The target is a bacterial Kazal-like domain-containing protein.

Target sequence: MKIIILTITTLLLLSCSESSSCVDESLVEQNKACTKEYRPVCGCDGVTYGNNCLAEGAGVTLWTEGSCN

Starting antibody Fv, numbered sequentially along each chain: VH: EVQLVQSGAEVKKPGASVKVSCKASGYTFTDYPIHWVRQAPGQGLEWIGGIILLFDITKYRQKFQGRVTMTADTSTSTVYMELSSLRSEDTAVYYCAREDIPYIGAVSGLGFDVWGQGTLVTVSS VL: DVQVTQSPSSLSASVGDRVTITCRSSQSLLRSNGKNSLSWYLHKPGKAPQLLIYEASNRFSGVPDRFSGSGSGTDFTLTISSLQPEDFATYYCMQSDLGRATFGQGTKVEIK

The two are predicted to dock like this:
Amino acid sequence: MKIIILTITTLLLLSCSESSSCVDESLVEQNKACTKEYRPVCGCDGVTYGNNCLAEGAGVTLWTEGSCN
Amino acid sequence: EVQLVQSGAEVKKPGASVKVSCKASGYTFTDYPIHWVRQAPGQGLEWIGGIILLFDITKYRQKFQGRVTMTADTSTSTVYMELSSLRSEDTAVYYCAREDIPYIGAVSGLGFDVWGQGTLVTVSS
Amino acid sequence: DVQVTQSPSSLSASVGDRVTITCRSSQSLLRSNGKNSLSWYLHKPGKAPQLLIYEASNRFSGVPDRFSGSGSGTDFTLTISSLQPEDFATYYCMQSDLGRATFGQGTKVEIK
């Protein structure tokens, strides 16, 4: 009986509290030494970066290969 | 403080080539793409192409493919646009412009925030 | 290539008028982050173009708040809430991404 209420509260908290930032400011690395290889990635921030190293330097925590569409 | 300064006006005959320079100052030259845009008399703005300096990648509007070459000299912070096989319809004011970006290394831009003063190219027989 | 089309091609207006210019793209300009890759420019004869609006709705630094941009996806609007004497110019929308760009054909705003 109480388990259903707890489950609903947990789902609401997950949906409300899981707005974790794609960009982690503690991972930002200005002047990161990256190659000039052009192999674009789509960051979870919706920005296309010229390669994954540059996305990492911007603090982006997840990306996929290829440009954002 | 951020500036793009272009070379002076040119008068050319049909069939010749023109090379316009665009010198950047006040920022880290290779961090931002540079684009070329022209306006012929009585016409609108027309994008010609751009260079993503960080990766040394050029993109050209299809209409200009084969006639335009964009290059850069990082030692002088200067971009060049060369247009060959000139025709009278290439008479225009040519602008360079810097593309703003949200982060260094992004290729999803924000628009052209800094413009050169323009270079008049006149093609006449 | 992405095409962008403006409407109208020209208009006549008086100082104080509300002016609306539209831009339509052949493809959606909406990125996965909810931002649109569309910008608006003002261009006067003899001067370089000036950036007014970026990402469809953000005013560029120093742009008066009578200028506003709206829209998403394929349909965009530039609004000048109360036209001033210095606003008589030609206005352009521009799509850009991945090192490419496309201008609309322009909208000339003339004094009535």

The structures here are modelled, so every effect on binding is a prediction, not a measurement.

Heavy G105, in CDR-H3, makes a backbone-to-backbone hydrogen bond with target G50. True or false: heavy G105S makes the antibody a weaker binder? True, predicted binding becomes far weaker. No reliable pose emerges, though one inference is that so close a backbone approach leaves little room for a side chain. The starting antibody remains the template, the best design so far, on which the next is built.

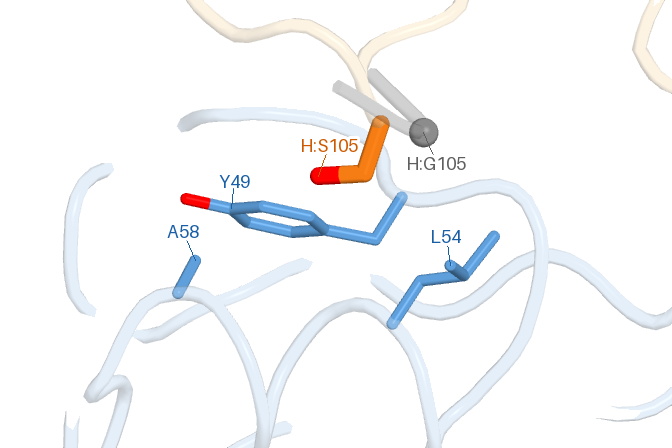
Heavy G105S near target Y49, L54 and A58, with the old residue gray, the new one orange and the target's residues blue. Dashes in these pictures mark polar contacts in a single prediction; the description keeps to bonds found in a majority of the models.

Heavy F55, in CDR-H2, rests against target K36, E37, Y38, G50 and L54, while heavy A106 grazes target V47, T48 and Y49. Does heavy F55L/A106M reduce binding? Yes, predicted binding falls sharply. The model cannot place the antibody with confidence. Losing the aromatic ring is a plausible cause, but the two edits cannot be separated here.

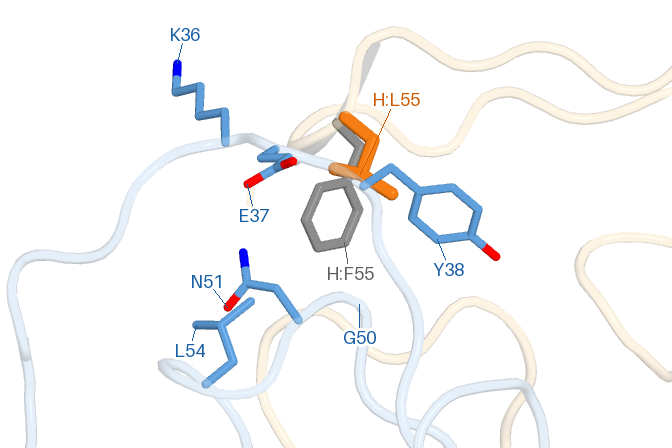
Heavy F55L, overlaid on the template's pose, near target K36, Y38 and L54.

Light S32, in CDR-L1, only brushes target C42 and G46. Can light S32R be regarded as beneficial? No, it is predicted to be inconsequential, and serine stays. Arginine lies against target C42 and C68 and hydrogen-bonds to the C68 backbone, but these contacts bring no evident gain.

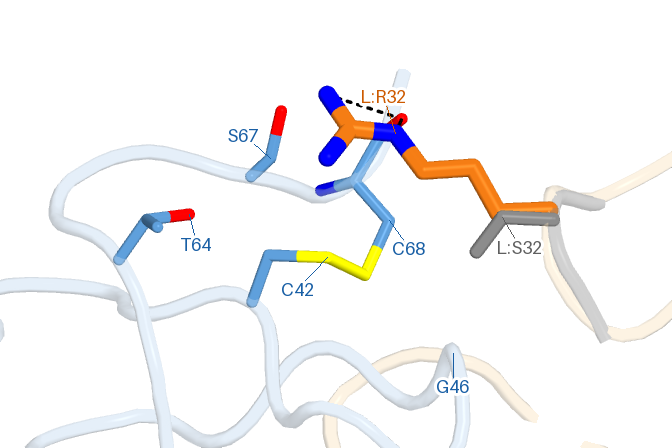
Light S32R beside target C42, G46 and C68.

Heavy G105 bonds to the backbone of target G50, and heavy A106 skims target V47 through Y49. Does heavy G105S/A106S compromise binding relative to the template? Yes, computed binding suffers, and neither edit is kept. There is no dependable pose to inspect, but serine at heavy 105 was already harmful alone and is the likely cause.

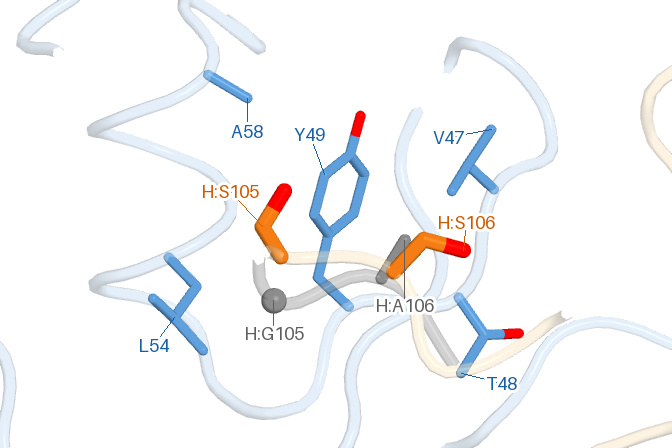
Heavy G105S/A106S near target V47, T48, Y49 and L54.

Heavy F55 spans the target's K36 to Y38 loop, G50 and L54, whereas heavy A106 hardly meets the V47 to Y49 strand. Does heavy F55M/A106G strengthen or weaken the complex? It greatly weakens the modelled complex, leaving the pose uncertain. Flexible methionine may be a poor substitute for a flat ring, and glycine may loosen CDR-H3.

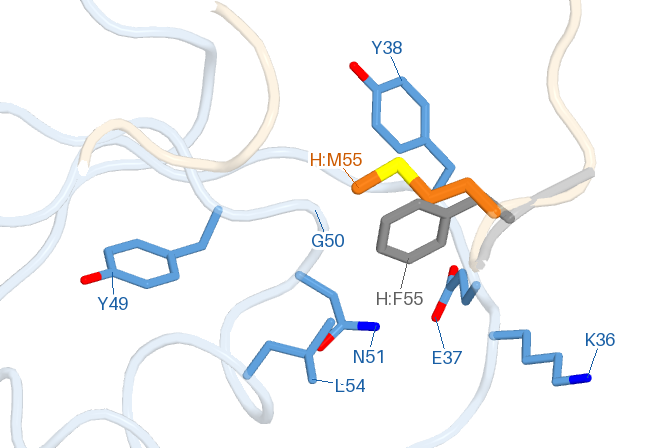
Heavy F55M, overlaid on the template's pose, near target K36, Y38 and L54.

Heavy T58 has no lasting contact with the target. Light N33 hydrogen-bonds to the backbone of target D45 and touches G46. Could heavy T58I/light N33F cost the antibody some of its grip? No, the predicted grip tightens, and this design becomes the template. Light F33 lies against target C44 and G46, heavy V107 gains contact with target Y38, and heavy I58 still makes no steady contact. A ring may suit the backbone exposed around a glycine, although this design alone cannot assign the credit.

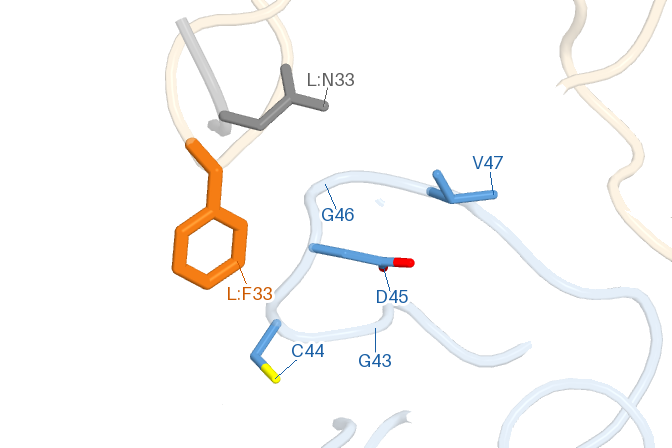
Light N33F beside target C44, D45 and G46.

In this template, heavy L54 makes only glancing contact with target K36 and target L54. True or false: heavy L54F weakens binding? False, the antibody is predicted to bind more strongly, and the edit joins the template. Phenylalanine settles against both target residues, probably because its larger ring reaches nonpolar surface that leucine only approached.

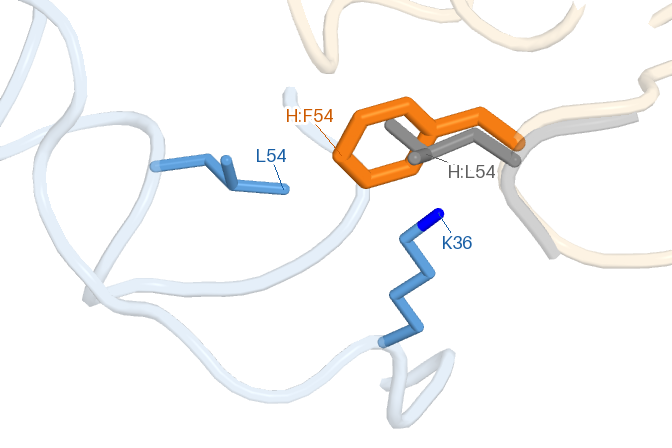
Heavy L54F beside target K36 and L54.

Does heavy F54D, which removes that ring from target K36 and L54, reduce binding? Yes, computed binding drops, so phenylalanine stays. Aspartate forms a salt bridge with target K36 but gives up the packing. An exposed charge pair competes with water, and here it seems to be worth less than covering the lysine's hydrocarbon stem and the nearby leucine.

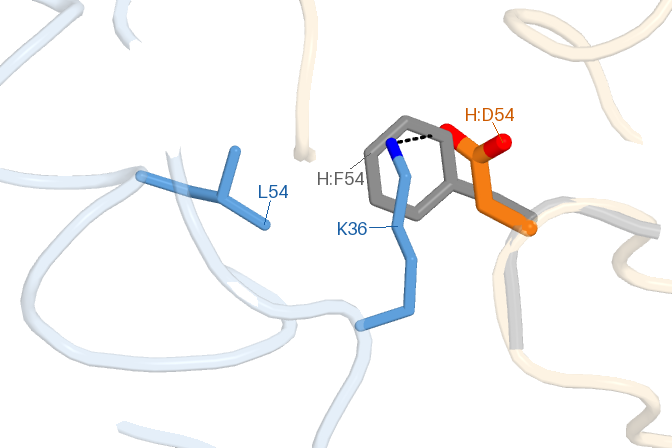
Heavy F54D beside target K36 and L54.

Heavy I104, in CDR-H3, scarcely reaches target L54. Can heavy I104R be regarded as beneficial for engaging the target? Yes, the model finds it beneficial, and it is carried forward. Arginine lies along target N31 and hydrogen-bonds to the backbone of target K32. Its neighbour, heavy Y103, gains a bond to the backbone of target E29 and contact with target L54. The long polar side chain may anchor CDR-H3 to a loop that isoleucine could not use.

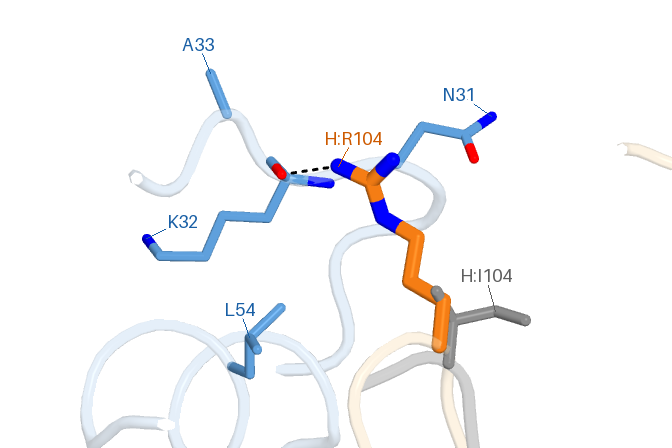
Heavy I104R near target N31, K32 and L54.

Heavy A106 now rests on target Y49, and light F33 covers target C42, G43, C44 and G46. Does heavy A106G/light F33M compromise binding relative to the template? Yes, it is expected to, and both edits are dropped. Glycine loses target Y49 and merely brushes T48, while methionine touches target C44, D45 and G46 but misses C42 and G43. Either loss of packing could be responsible.

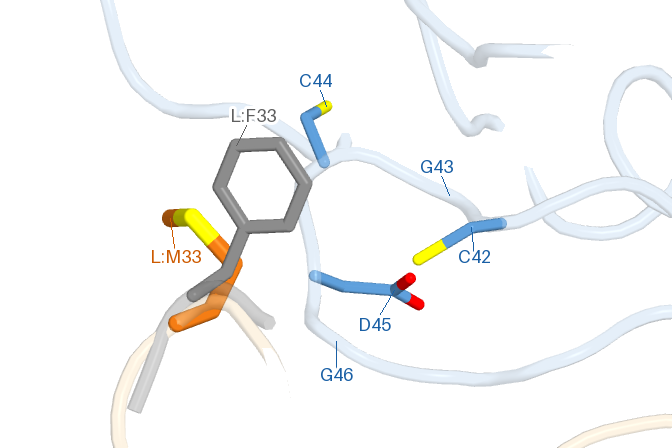
Light F33M beside target C42 through G46.

Light F33N restores the original asparagine in place of the ring over target C42, G43, C44 and G46. Does it strengthen or weaken the complex? It weakens the predicted complex greatly. Asparagine regains its bond to the backbone of target D45, but light K35 loses its own bond there, and light R31 loses its bond to target G46 and its contact with C68. Since heavy I58 is still present, this isolates the ring's value: it appears both to cover the patch and to position its CDR-L1 neighbours.

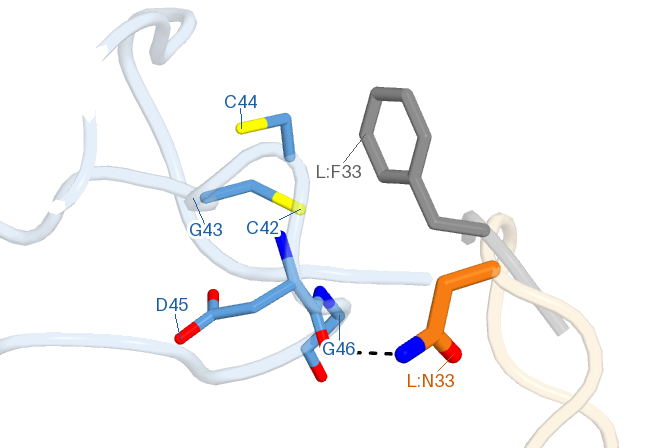
Light F33N beside target C42 through G46.

Light S32 now hydrogen-bonds to the backbone of target N69. Could light S32T cost the antibody some grip? No, the modelled grip stays about as before, and the template keeps serine. Threonine preserves the bond and adds contact with target C42 and C68. As with arginine, extra contact near the end of the target chain seems to count for little.

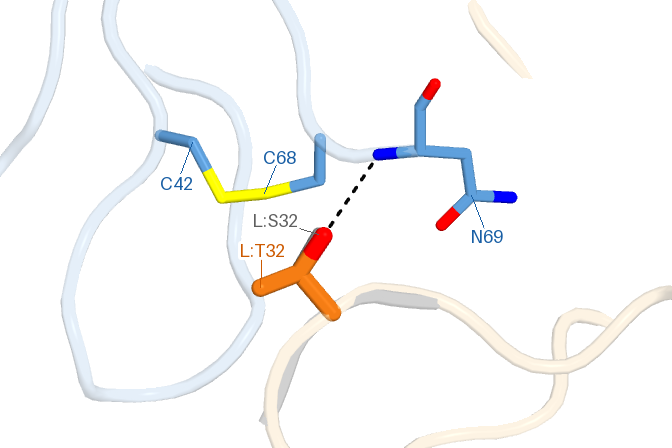
Light S32T beside target C42, C68 and N69.

Heavy F55 sits among target K36, E37, Y38, G50 and L54, while light K35 bonds to the backbone of target D45 and touches G46. True or false: heavy F55N/light K35M makes a weaker binder? True, it is predicted to be far weaker. No trustworthy pose results. One edit removes a broad nonpolar face and the other a hydrogen-bond donor, so both may contribute.

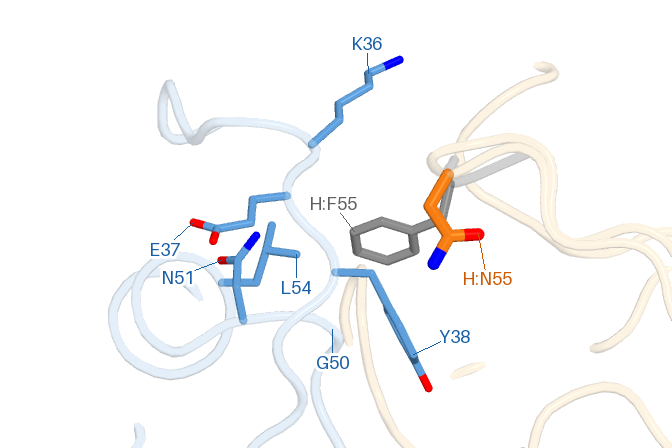
Heavy F55N, overlaid on the template's pose, near target K36, Y38 and L54.

Heavy S108 touches target V47 and hydrogen-bonds to target T48 through both its backbone and its hydroxyl. Does heavy S108Y reduce binding? Yes, predicted binding declines. Tyrosine keeps the V47 contact but loses the bonds to T48. Heavy A106 also leaves target Y49, and light R31 leaves target G46 and C68, although light F33 picks up target D45. The bulky ring probably disturbs a close fit along the target strand.

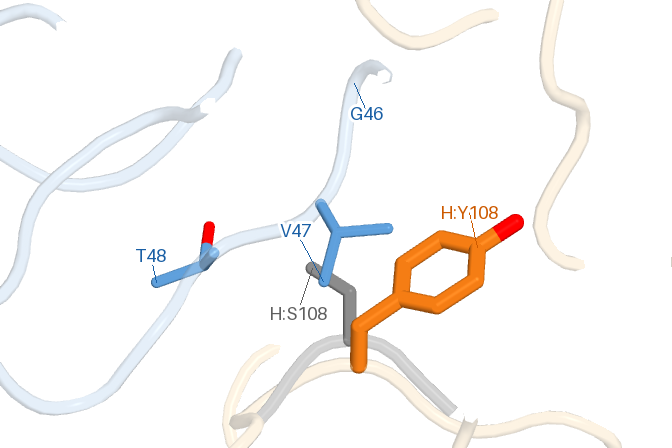
Heavy S108Y beside target G46, V47 and T48.

Heavy F55I changes only the residue nestled against target K36, E37, Y38, G50 and L54. Can it be regarded as beneficial? No, it is computed to be severely detrimental. Isoleucine keeps these contacts except target L54. Heavy F54 loses target K36, which heavy D56 now engages, and heavy Y103 trades target E29 and L54 for V47. Hydrophobicity alone seems insufficient: the ring's shape and reach may keep both heavy loops seated.

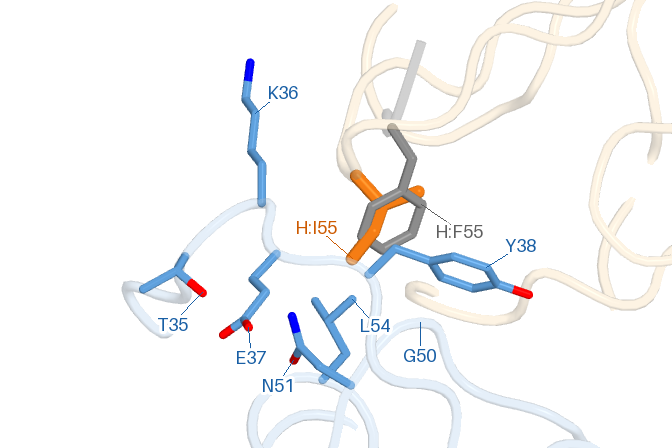
Heavy F55I among target K36, E37, Y38, G50 and L54.

Light F33 covers target C42, G43, C44 and G46, and light D97, in CDR-L3, just grazes target N69. Does light F33N/D97G compromise binding relative to the template? Yes, predicted binding is badly compromised. Asparagine bonds to the backbone of target D45 and touches G46, glycine makes no steady contact, and heavy Y103 loses its bonds to target E29 and G57 and its contact with L54. Light F33N alone caused a large loss, so the part played by D97G is unclear.

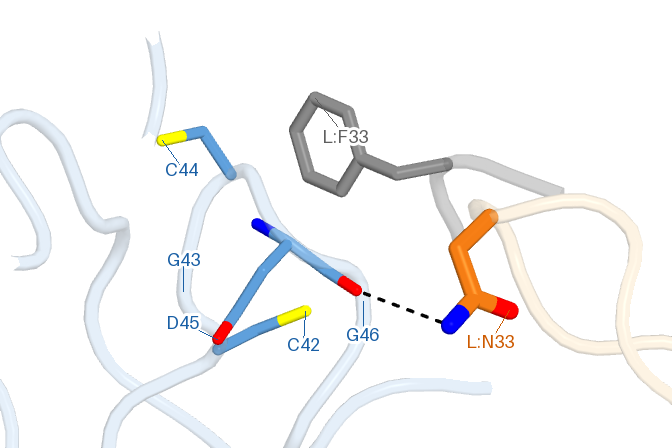
Light F33N near target C42, G43, C44, D45 and G46.

Heavy G105 still pairs with the backbone of target G50, now with arginine as its neighbour. Does heavy G105S strengthen or weaken the complex in this setting? It again weakens the modelled complex greatly. This time a pose is available, in which serine touches target L54 and the bond to G50 is gone. That supports the inference that even a small side chain obstructs the backbone pairing.

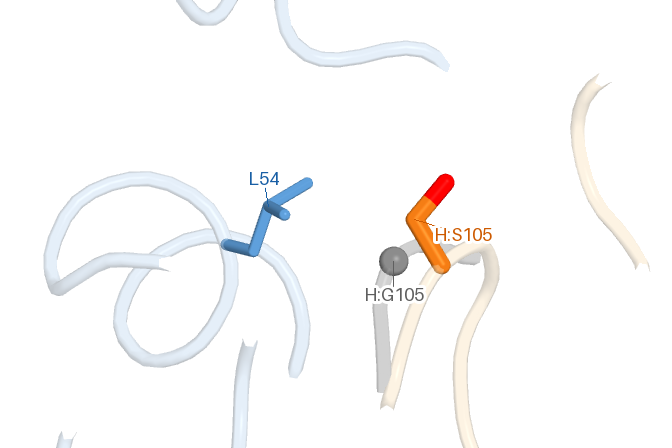
Heavy G105S beside target L54.

Heavy F54 presses against target K36 and L54. Could heavy F54L, a return to the original residue, cost some grip? Yes, the predicted grip loosens, and phenylalanine stays. Leucine only skims those two residues, and heavy Y103 loses its bonds to target E29 and G57 and its contact with target L54. The ring therefore seems to support CDR-H3 as well as making its own contacts.

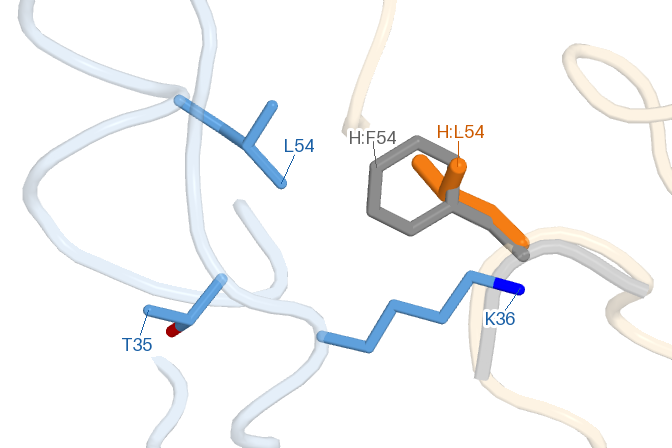
Heavy F54L near target T35, K36 and L54.

The best design overall carries heavy L54F/T58I/I104R and light N33F. It is predicted to bind far better than the starting antibody, with moderate confidence in the modelled interface.

Its sequence is: VH: EVQLVQSGAEVKKPGASVKVSCKASGYTFTDYPIHWVRQAPGQGLEWIGGIILFFDIIKYRQKFQGRVTMTADTSTSTVYMELSSLRSEDTAVYYCAREDIPYRGAVSGLGFDVWGQGTLVTVSS VL: DVQVTQSPSSLSASVGDRVTITCRSSQSLLRSFGKNSLSWYLHKPGKAPQLLIYEASNRFSGVPDRFSGSGSGTDFTLTISSLQPEDFATYYCMQSDLGRATFGQGTKVEIK

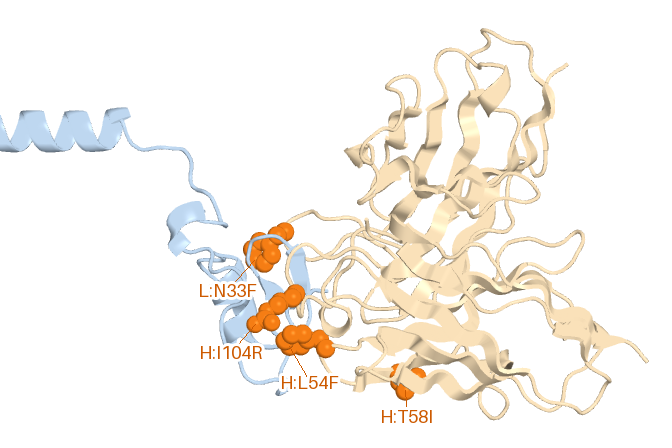
The whole final complex, with the target pale blue, the antibody pale orange and the side chains that differ from the start shown as orange spheres.

The predictions favor a binder whose CDR-H3 lies closely along target V47 to G50, with heavy G105, V107 and S108 making backbone hydrogen bonds. Heavy 105 is best left as glycine, and heavy 108 suits a small hydroxyl side chain. Beside them, heavy Y103 covers target Y49 and the helix bearing L54, G57 and A58, while a long hydrogen-bond donor, arginine at heavy 104, reaches target N31 and K32.

They also favor aromatic rings on either side of this core: phenylalanine at heavy 54 and 55 between the target's K36 loop and L54, and at light 33 over the target's cysteines and glycines from C42 to G46. Light R31 and K35 add bonds to the target backbone there. Light 32 accepts arginine or threonine without clear gain, and the value of heavy I58 is unresolved.

The edits to avoid, by these predictions, are adding a side chain at heavy 105, adding bulk at heavy 108, and replacing any of the three phenylalanines with an aliphatic or polar residue, even one that offers a hydrogen bond or salt bridge in return.